Researcher: The target is a bacterial Dam-replacing domain protein: MLACEKTGRDSPSLRGWTVDVLNAVRRLGKSRFSLQELYESEEDLKALHPQNQNVRAKIRQQLQILRDLGLLDFISPGEYSVRN

The starting antibody Fv is: VH: DVQLQESGPSLVKPSQTLSLTCSVTGDSVTNQEWSWIRKFPGNRLEYMGFVTPSGNTFYNPSLKSRISITRDTSKNQYYLDLNSVTTEDTATYYCANNRGDYWGQGTLVTVSA VL: DIVLTQSPATLSVTPGNSVSLSCRASQSDYGNYHWYQQKSHESPRLLIKYTSTRMSGIPSRFSGSGSGTDFTLSINSVETEDFGMYFCQQTDESHATFGGGTKLEIK

The two are predicted to dock like this:
């Protein structure tokens, strides 16, 4: 998988955080979204990464990575748009 | 590939506006976030702000009342305006993409009466 | 605002030896941390992004690590081309902050 780590198995500890957060953004189905809306995926992301103790902080770190990949824009603090 | 080049005056008088241009080649100015950074005498780096692909701007809070970053997509350039300069604004000014992997050569701007 | 304290301010090393450069953040946060090198008469060069991701073209002797408030750039077997300034940087969604730098110089 070009965007996924090596194995292709759906193992929470081996999936990339960046892919999982991107999928969470895509599941919102919106071209513009808030950080609070993305936090609604916290439980799903915990299940995928059970050893992480601060999922919300990790989400915020990963949004910077998605921005650097050109996949979203920052609009204002806590507000984003999906970039195509 | 991507190349950035700063241009503008090397000497500005106190109370005037410092205006710099960054010319971008090898990519569109609308495809990335583009930033300004400056280096003071004594090797201290200060991040000044950036403009997004959508045209939104984010500024260093310490400069917020004095700074403006704009762009011209037809010329593939982006700009720094810094108002009301003092001698403390003497620095080498760099343009860079916000990811930090492409930088201009830097331009020294001296603020002196 | 976050403050990044780099130590030591100057680090003298004999080529071939290994060093670690420290960057300490004033608070634990949600930001990302990066490392730049700047040699005399050159622009900054991004070495490490997101704590530990080495940028393309950066020699494998450079590595980054850290978490919380403590971040480290390690240079294994320093070469003469490595001397110069090293800066850590923290980024959040709207701003970036540089540390004060560490000068790596020949012993």
């Amino acid at each position: 998988m070009l965007a996924c780590e090596k194995t292709g198995r759906d193992s929470p500890s081996l999936r990339g955080w960046t892919v999982d957060v991107l999928n969470a953004v895509r599941r919102l189905g919106k071209s513009r979204f808030s950080l609070q809306e993305l936090y609604e995926s916290e439980e799903d992301l915990k299940a995928l990464h059970p050893q992480n103790q601060n999922v919300r902080a990790k989400i915020r770190q990963q949004l910077q990575i998605l921005r650097d990949l050109g996949l979203l824009d920052f609009i204002s603090p806590g507000e984003y748009s999906v970039r195509n | 590939d991507v190349q950035l080049q700063e241009s503008g005056p090397s000497l500005v008088k106190p109370s005037q506006t410092l205006s710099l241009t960054c010319s971008v080649t090898g990519d569109s100015v609308t495809n990335q976030e583009w930033s300004w950074i400056r280096k003071f005498p004594g090797n201290r780096l200060e991040y000044m702000g950036f403009v997004t692909p959508s045209g939104n701007t984010f500024y260093n809070p310490s400069l917020k009342s004095r700074i403006s970053i704009t762009r011209d997509t037809s010329k593939n350039q982006y700009y720094l305006d810094l108002n009301s300069v003092t001698t403390e604004d003497t620095a080498t000014y760099y343009c860079a993409n916000n990811r930090g992997d492409y930088w201009g050569q830097g331009t020294l701007v001296t603020v002196s009466a | 605002d976050i403050v990044l304290t780099q130590s030591p301010a100057t680090l003298s090393v004999t080529p071939g030896n290994s060093v670690s450069l420290s960057c300490r953040a004033s608070q634990s946060d949600y930001g990302n941390y990066h490392w730049y090198q700047q040699k005399s008469h050159e622009s900054p060069r991004l070495l490490i992004k997101y704590t530990s991701t080495r940028m393309s073209g950066i020699p494998s002797r450079f590595s980054g690590s850290g978490s919380g408030t403590d971040f480290t750039l390690s240079i294994n077997s320093v070469e003469t081309e490595d001397f110069g300034m090293y800066f850590c940087q923290q980024t959040d969604e709207s701003h970036a902050t540089f540390g004060g730098g560490t000068k790596l110089e020949i012993k």

Modeller: Every structure and every effect on binding described here comes from computation, not experiment.

Researcher: With each chain numbered sequentially, heavy residues marked H:, light residues L: and target residues unprefixed, what does L:tyrosine 50 to isoleucine do?

Modeller: This CDR-L2 tyrosine rests against Ile65 and hydrogen-bonds to Asp68, both helical residues. With the change, predicted binding is weaker. Isoleucine still reaches Ile65 but has no hydroxyl for Asp68, and the neighbouring salt bridge from L:Lys49 to Asp68 also goes. Those polar losses probably outweigh a new contact between H:Phe58 and Ile75.

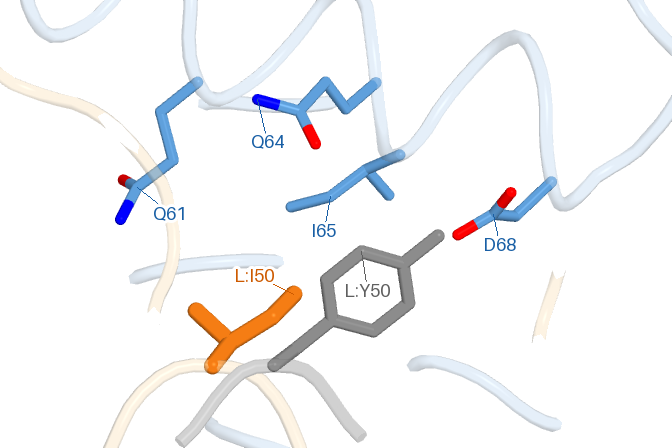
L:tyrosine 50 to isoleucine near Gln61, Gln64, Ile65 and Asp68, with the old side chain gray, the new one orange and target residues blue. Here and below, any dashes link polar atoms that lie close in one sampled model; the text goes by what most predictions agree on, which may be fewer bonds.

Researcher: What about L:tyrosine 50 to glutamate?

Modeller: It replaces the same partner of Ile65 and Asp68, and the modelled interaction gets far weaker. The complex is too uncertain to read contacts from, though a negative charge beside Asp68 is plausibly repelled.

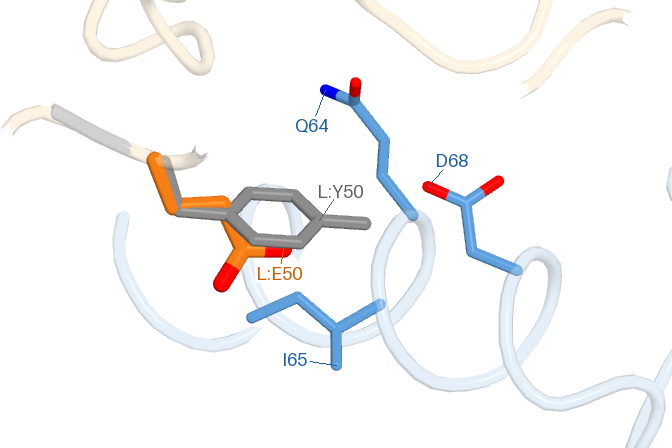
L:tyrosine 50 to glutamate, overlaid on the earlier pose, with Gln64, Ile65 and Asp68.

Researcher: Suppose H:serine 54 to phenylalanine comes together with L:threonine 91 to isoleucine.

Modeller: The CDR-H2 serine has no consistent target contact, while the CDR-L3 threonine hydrogen-bonds to Gln64 through both backbone and side chain. Predicted binding is weaker for the pair. The phenylalanine meets Arg32, Ile75 and Ser81, but the isoleucine only grazes Gln64, and L:Asn32 lets go of Gln61. The lost hydrogen bonds are a likely cause, though the two changes cannot be separated.

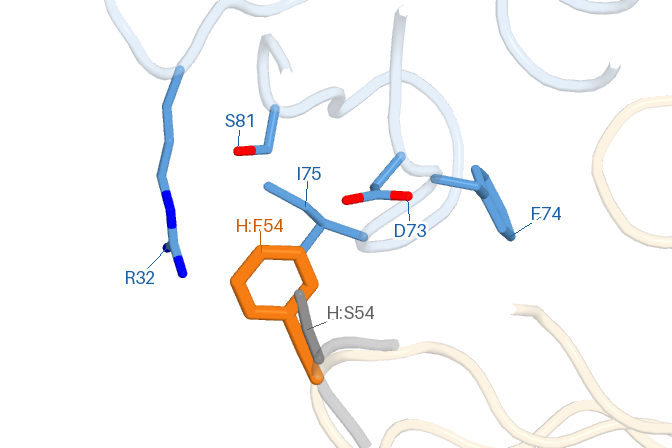
H:serine 54 to phenylalanine, with the old binder overlaid on the new pose, beside Arg32, Asp73, Phe74, Ile75 and Ser81.

Researcher: And H:serine 54 to alanine alone?

Modeller: The serine has no lasting partner, and predicted binding is essentially unchanged. Alanine finds none either, so the hydroxyl appears dispensable.

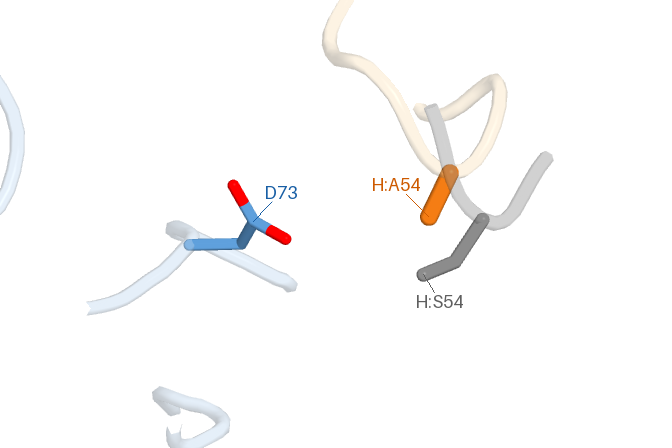
H:serine 54 to alanine, with Asp73.

Researcher: How does L:glutamate 93 to serine fare?

Modeller: This CDR-L3 glutamate lies against Phe74 and Tyr80, hydrogen-bonding to Tyr80 and the Gly78 backbone. The modelled interaction gets weaker. Serine retains only the Phe74 contact, apparently being too short to reach either hydrogen-bond partner.

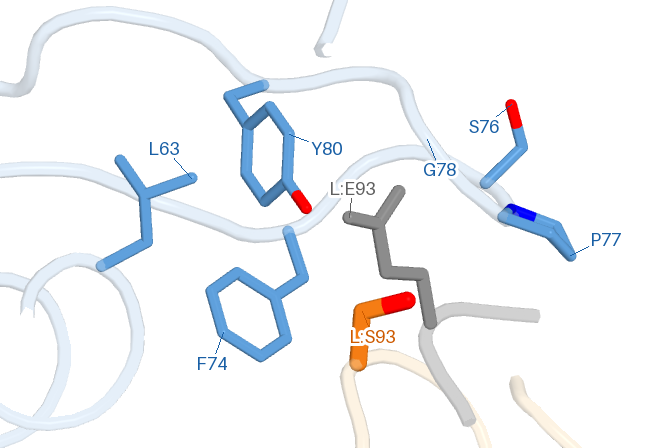
L:glutamate 93 to serine among Leu63, Phe74, Ser76, Pro77, Gly78 and Tyr80.

Researcher: What happens with H:proline 53 to arginine plus L:threonine 53 to phenylalanine?

Modeller: The CDR-H2 proline touches Asp73 on a target strand, and the CDR-L2 threonine has no regular partner. Predicted binding is stronger, so this design becomes the running best. The binder shifts, and the arginine forms a salt bridge with Asp73, although it also meets the like-charged Arg83, to which H:Asn31 loses a backbone hydrogen bond. The phenylalanine covers Cys4, Glu5, Ser11 and Pro12 near the target's N-terminus. The charge pairing, the added surface or both may explain the gain.

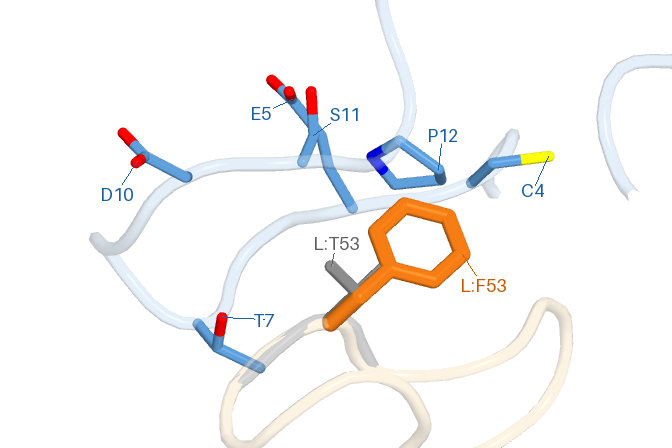
L:threonine 53 to phenylalanine, with the old binder overlaid on the new pose, near Cys4, Glu5, Thr7, Asp10, Ser11 and Pro12.

Researcher: On that design, what does H:glutamate 33 to tryptophan do?

Modeller: The glutamate, in CDR-H1, sits against Arg67 in a salt bridge. The modelled interaction gets much weaker. Tryptophan contacts Arg67 and Phe74, and H:Asn98 gains a hydrogen bond to Arg67, but neither seems to substitute for an opposite charge.

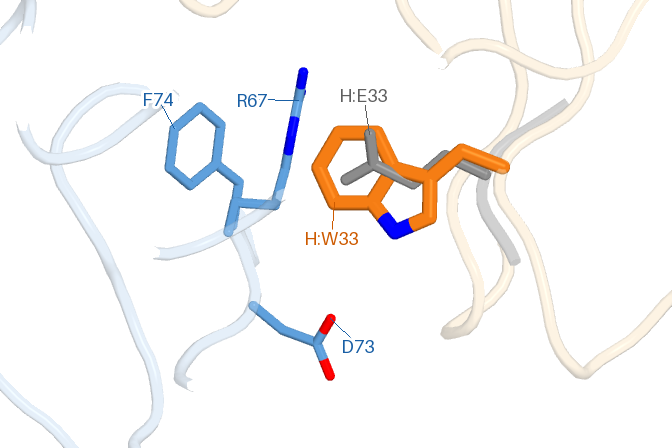
H:glutamate 33 to tryptophan, with Arg67, Asp73 and Phe74.

Researcher: Consider H:threonine 52 to glutamine with L:tyrosine 50 to aspartate.

Modeller: The CDR-H2 threonine just brushes Phe74. The tyrosine now touches Pro12 as well as Ile65, and still hydrogen-bonds to Asp68. Together the changes leave predicted binding far weaker. The glutamine hydrogen-bonds to the Phe74 backbone, while the aspartate keeps only Ile65. The pose moves, adding some light-chain contacts but parting H:Asn56 from Ile75 and H:Phe58 from Pro77. An acid near Asp68 is again a suspect, though either change could contribute.

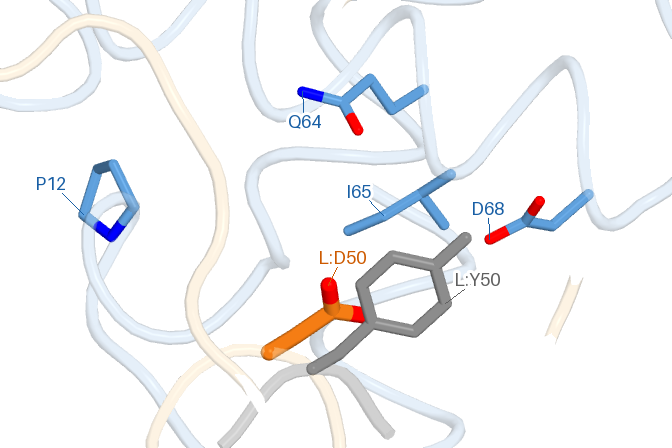
L:tyrosine 50 to aspartate, with Pro12, Gln64, Ile65 and Asp68.

Researcher: What about L:aspartate 29 to asparagine?

Modeller: This CDR-L1 aspartate only skims Ala57 and Arg60. The modelled interaction stays about the same. Asparagine makes no persistent contact, and the original charge was probably too peripheral to matter much.

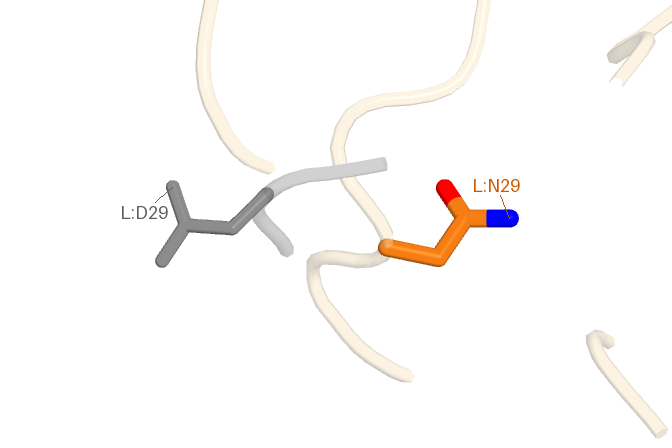
L:aspartate 29 to asparagine, with the old binder overlaid on the new pose and no target residue near enough to draw.

Researcher: And L:phenylalanine 53 to leucine?

Modeller: The ring spans Cys4, Glu5, Ser11 and Pro12, and replacing it leaves predicted binding much as it was. Leucine touches only Pro12, which suggests that the ring's wider coverage adds little. The running best keeps phenylalanine.

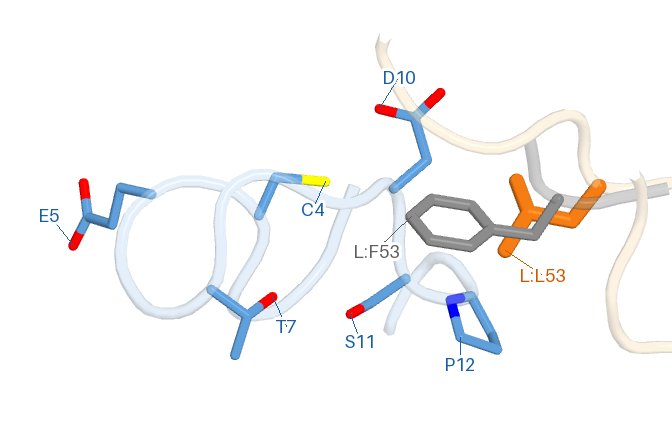
L:phenylalanine 53 to leucine beside Cys4, Glu5, Thr7, Asp10, Ser11 and Pro12.

Researcher: What comes of L:arginine 54 to asparagine?

Modeller: This CDR-L2 arginine has glancing contacts with Cys4, Glu5 and Thr7. There is no real change in predicted binding. Asparagine has no steady partner there, so those fringe contacts seem expendable.

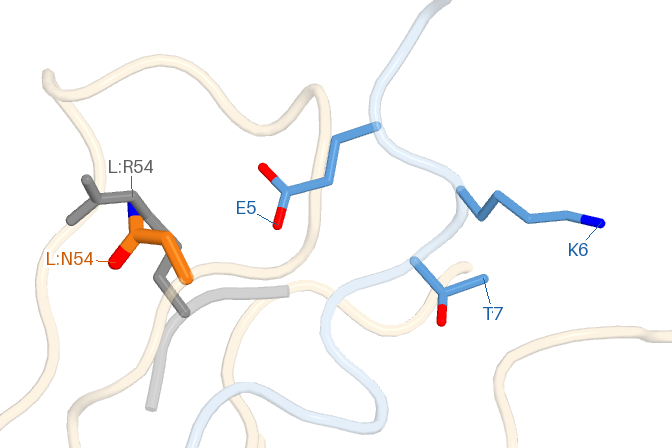
L:arginine 54 to asparagine, with Glu5, Lys6 and Thr7.

Researcher: How about L:tyrosine 30 to aspartate?

Modeller: This CDR-L1 tyrosine originally lay against Ala57 and Arg60, but in the running best it hardly reaches Arg60. The modelled interaction gets stronger, and the change is carried forward. Aspartate contacts both helical residues and forms a salt bridge with Arg60, the likely source of the gain. The binder also shifts, bringing L:Tyr50 against Gln64 and taking L:Phe53 off Ser11 and Pro12.

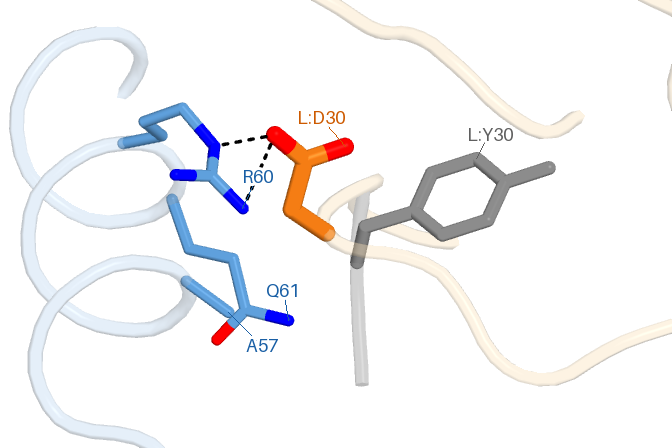
L:tyrosine 30 to aspartate, with Ala57, Arg60 and Gln61.

Researcher: What does H:serine 54 to leucine do?

Modeller: By now the serine lightly touches Ile75. Predicted binding is stronger with leucine, making this the running best. Leucine settles against Asp73, and as the pose adjusts, H:Phe58 meets Phe74 while L:Tyr50 and L:Phe53 both meet Pro12. H:Asn56 gives up its hydrogen bond to the Ile75 backbone. Leucine probably supplies reach that alanine lacks and improves the overall fit. The earlier phenylalanine came with another change, so it says little about size limits here.

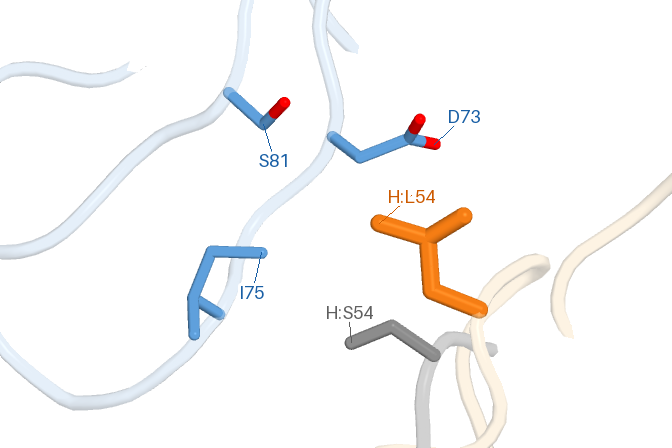
H:serine 54 to leucine, with Asp73, Ile75 and Ser81.

Researcher: And H:threonine 52 to asparagine?

Modeller: The threonine makes only faint contact with Phe74. The modelled interaction gets weaker. Asparagine hydrogen-bonds to the Phe74 backbone, and H:Asn56 regains its bond to the Ile75 backbone. However, H:Asn56 no longer nestles against Ile75, H:Phe58 leaves Pro77, and L:Tyr50 loses a hydrogen bond to the Gln64 backbone. The new bonds seem to cost more in fit than they return.

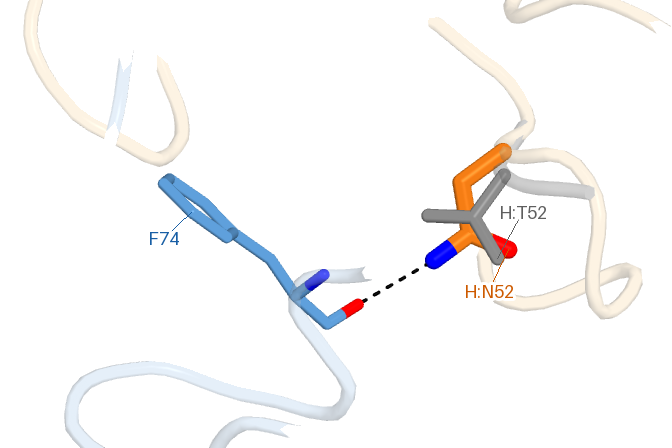
H:threonine 52 to asparagine, with Phe74.

Researcher: What if H:threonine 52 to asparagine is combined with H:asparagine 56 to arginine?

Modeller: In the running best, the threonine skims Phe74 and H:Asn56, also in CDR-H2, leans on Ile75. Here too, predicted binding is weaker. The new residues hydrogen-bond to the backbones of Phe74 and Ile75 respectively, but H:Phe58 loses Ile75, Ser76 and Pro77. As in both other designs altering H:Thr52, a bond to Phe74 accompanies poorer packing by H:Phe58, which may explain the loss.

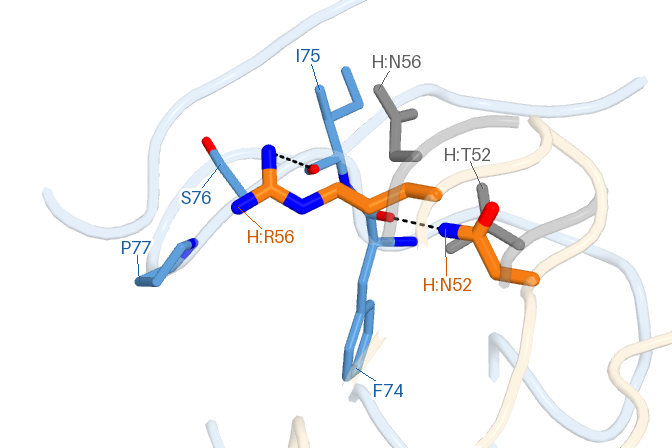
H:asparagine 56 to arginine and H:threonine 52 to asparagine, along Phe74, Ile75, Ser76 and Pro77.

Researcher: Which design is best overall?

Modeller: The one carrying H:proline 53 to arginine, H:serine 54 to leucine, L:tyrosine 30 to aspartate and L:threonine 53 to phenylalanine. Its predicted binding is far stronger than the starting design's, and its interface is modelled with confidence.

Its sequence is: VH: DVQLQESGPSLVKPSQTLSLTCSVTGDSVTNQEWSWIRKFPGNRLEYMGFVTRLGNTFYNPSLKSRISITRDTSKNQYYLDLNSVTTEDTATYYCANNRGDYWGQGTLVTVSA VL: DIVLTQSPATLSVTPGNSVSLSCRASQSDDGNYHWYQQKSHESPRLLIKYTSFRMSGIPSRFSGSGSGTDFTLSINSVETEDFGMYFCQQTDESHATFGGGTKLEIK

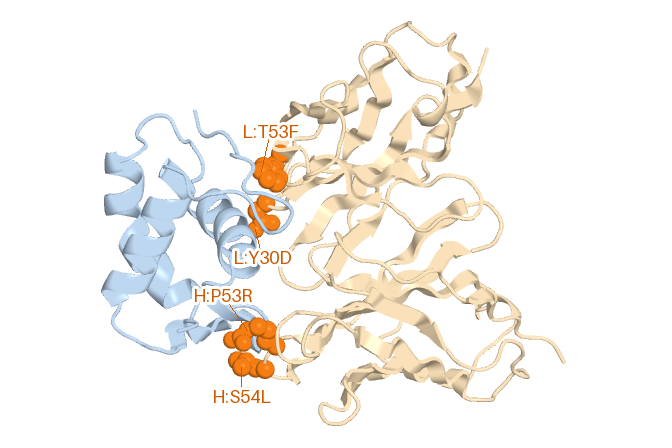
The whole final complex, with the target pale blue, the binder pale orange and side chains that differ from the start as orange spheres.

Researcher: So what does this target want from a binder?

Modeller: The predictions favor charges matched to individual residues along its helix: acids at L:30 for Arg60 and H:33 for Arg67, and a tyrosine at L:50 that covers Ile65 and hydrogen-bonds to Asp68, with L:Lys49 alongside. Between these, L:Gly31, L:Asn32 and L:Thr91 supply hydrogen bonds to Gln61 and Gln64.

On the strands and their connecting loop, they favor a long hydrogen-bonding side chain, L:Glu93, for Gly78 and Tyr80, leucine at H:54, and the ring of H:Phe58 lying along Phe74 to Pro77. H:Arg53 pairs with Asp73, though its benefit is never separated from that of L:Phe53. Near Pro12, phenylalanine and leucine serve about equally at L:53, while L:29 and L:54 tolerate asparagine.

The predictions argue against an acid at L:50, against trading the polar contacts of H:Glu33 or L:Tyr50 for hydrophobic bulk, against shortening L:Glu93, and against amides at H:52, whose extra hydrogen bond comes with lost packing nearby.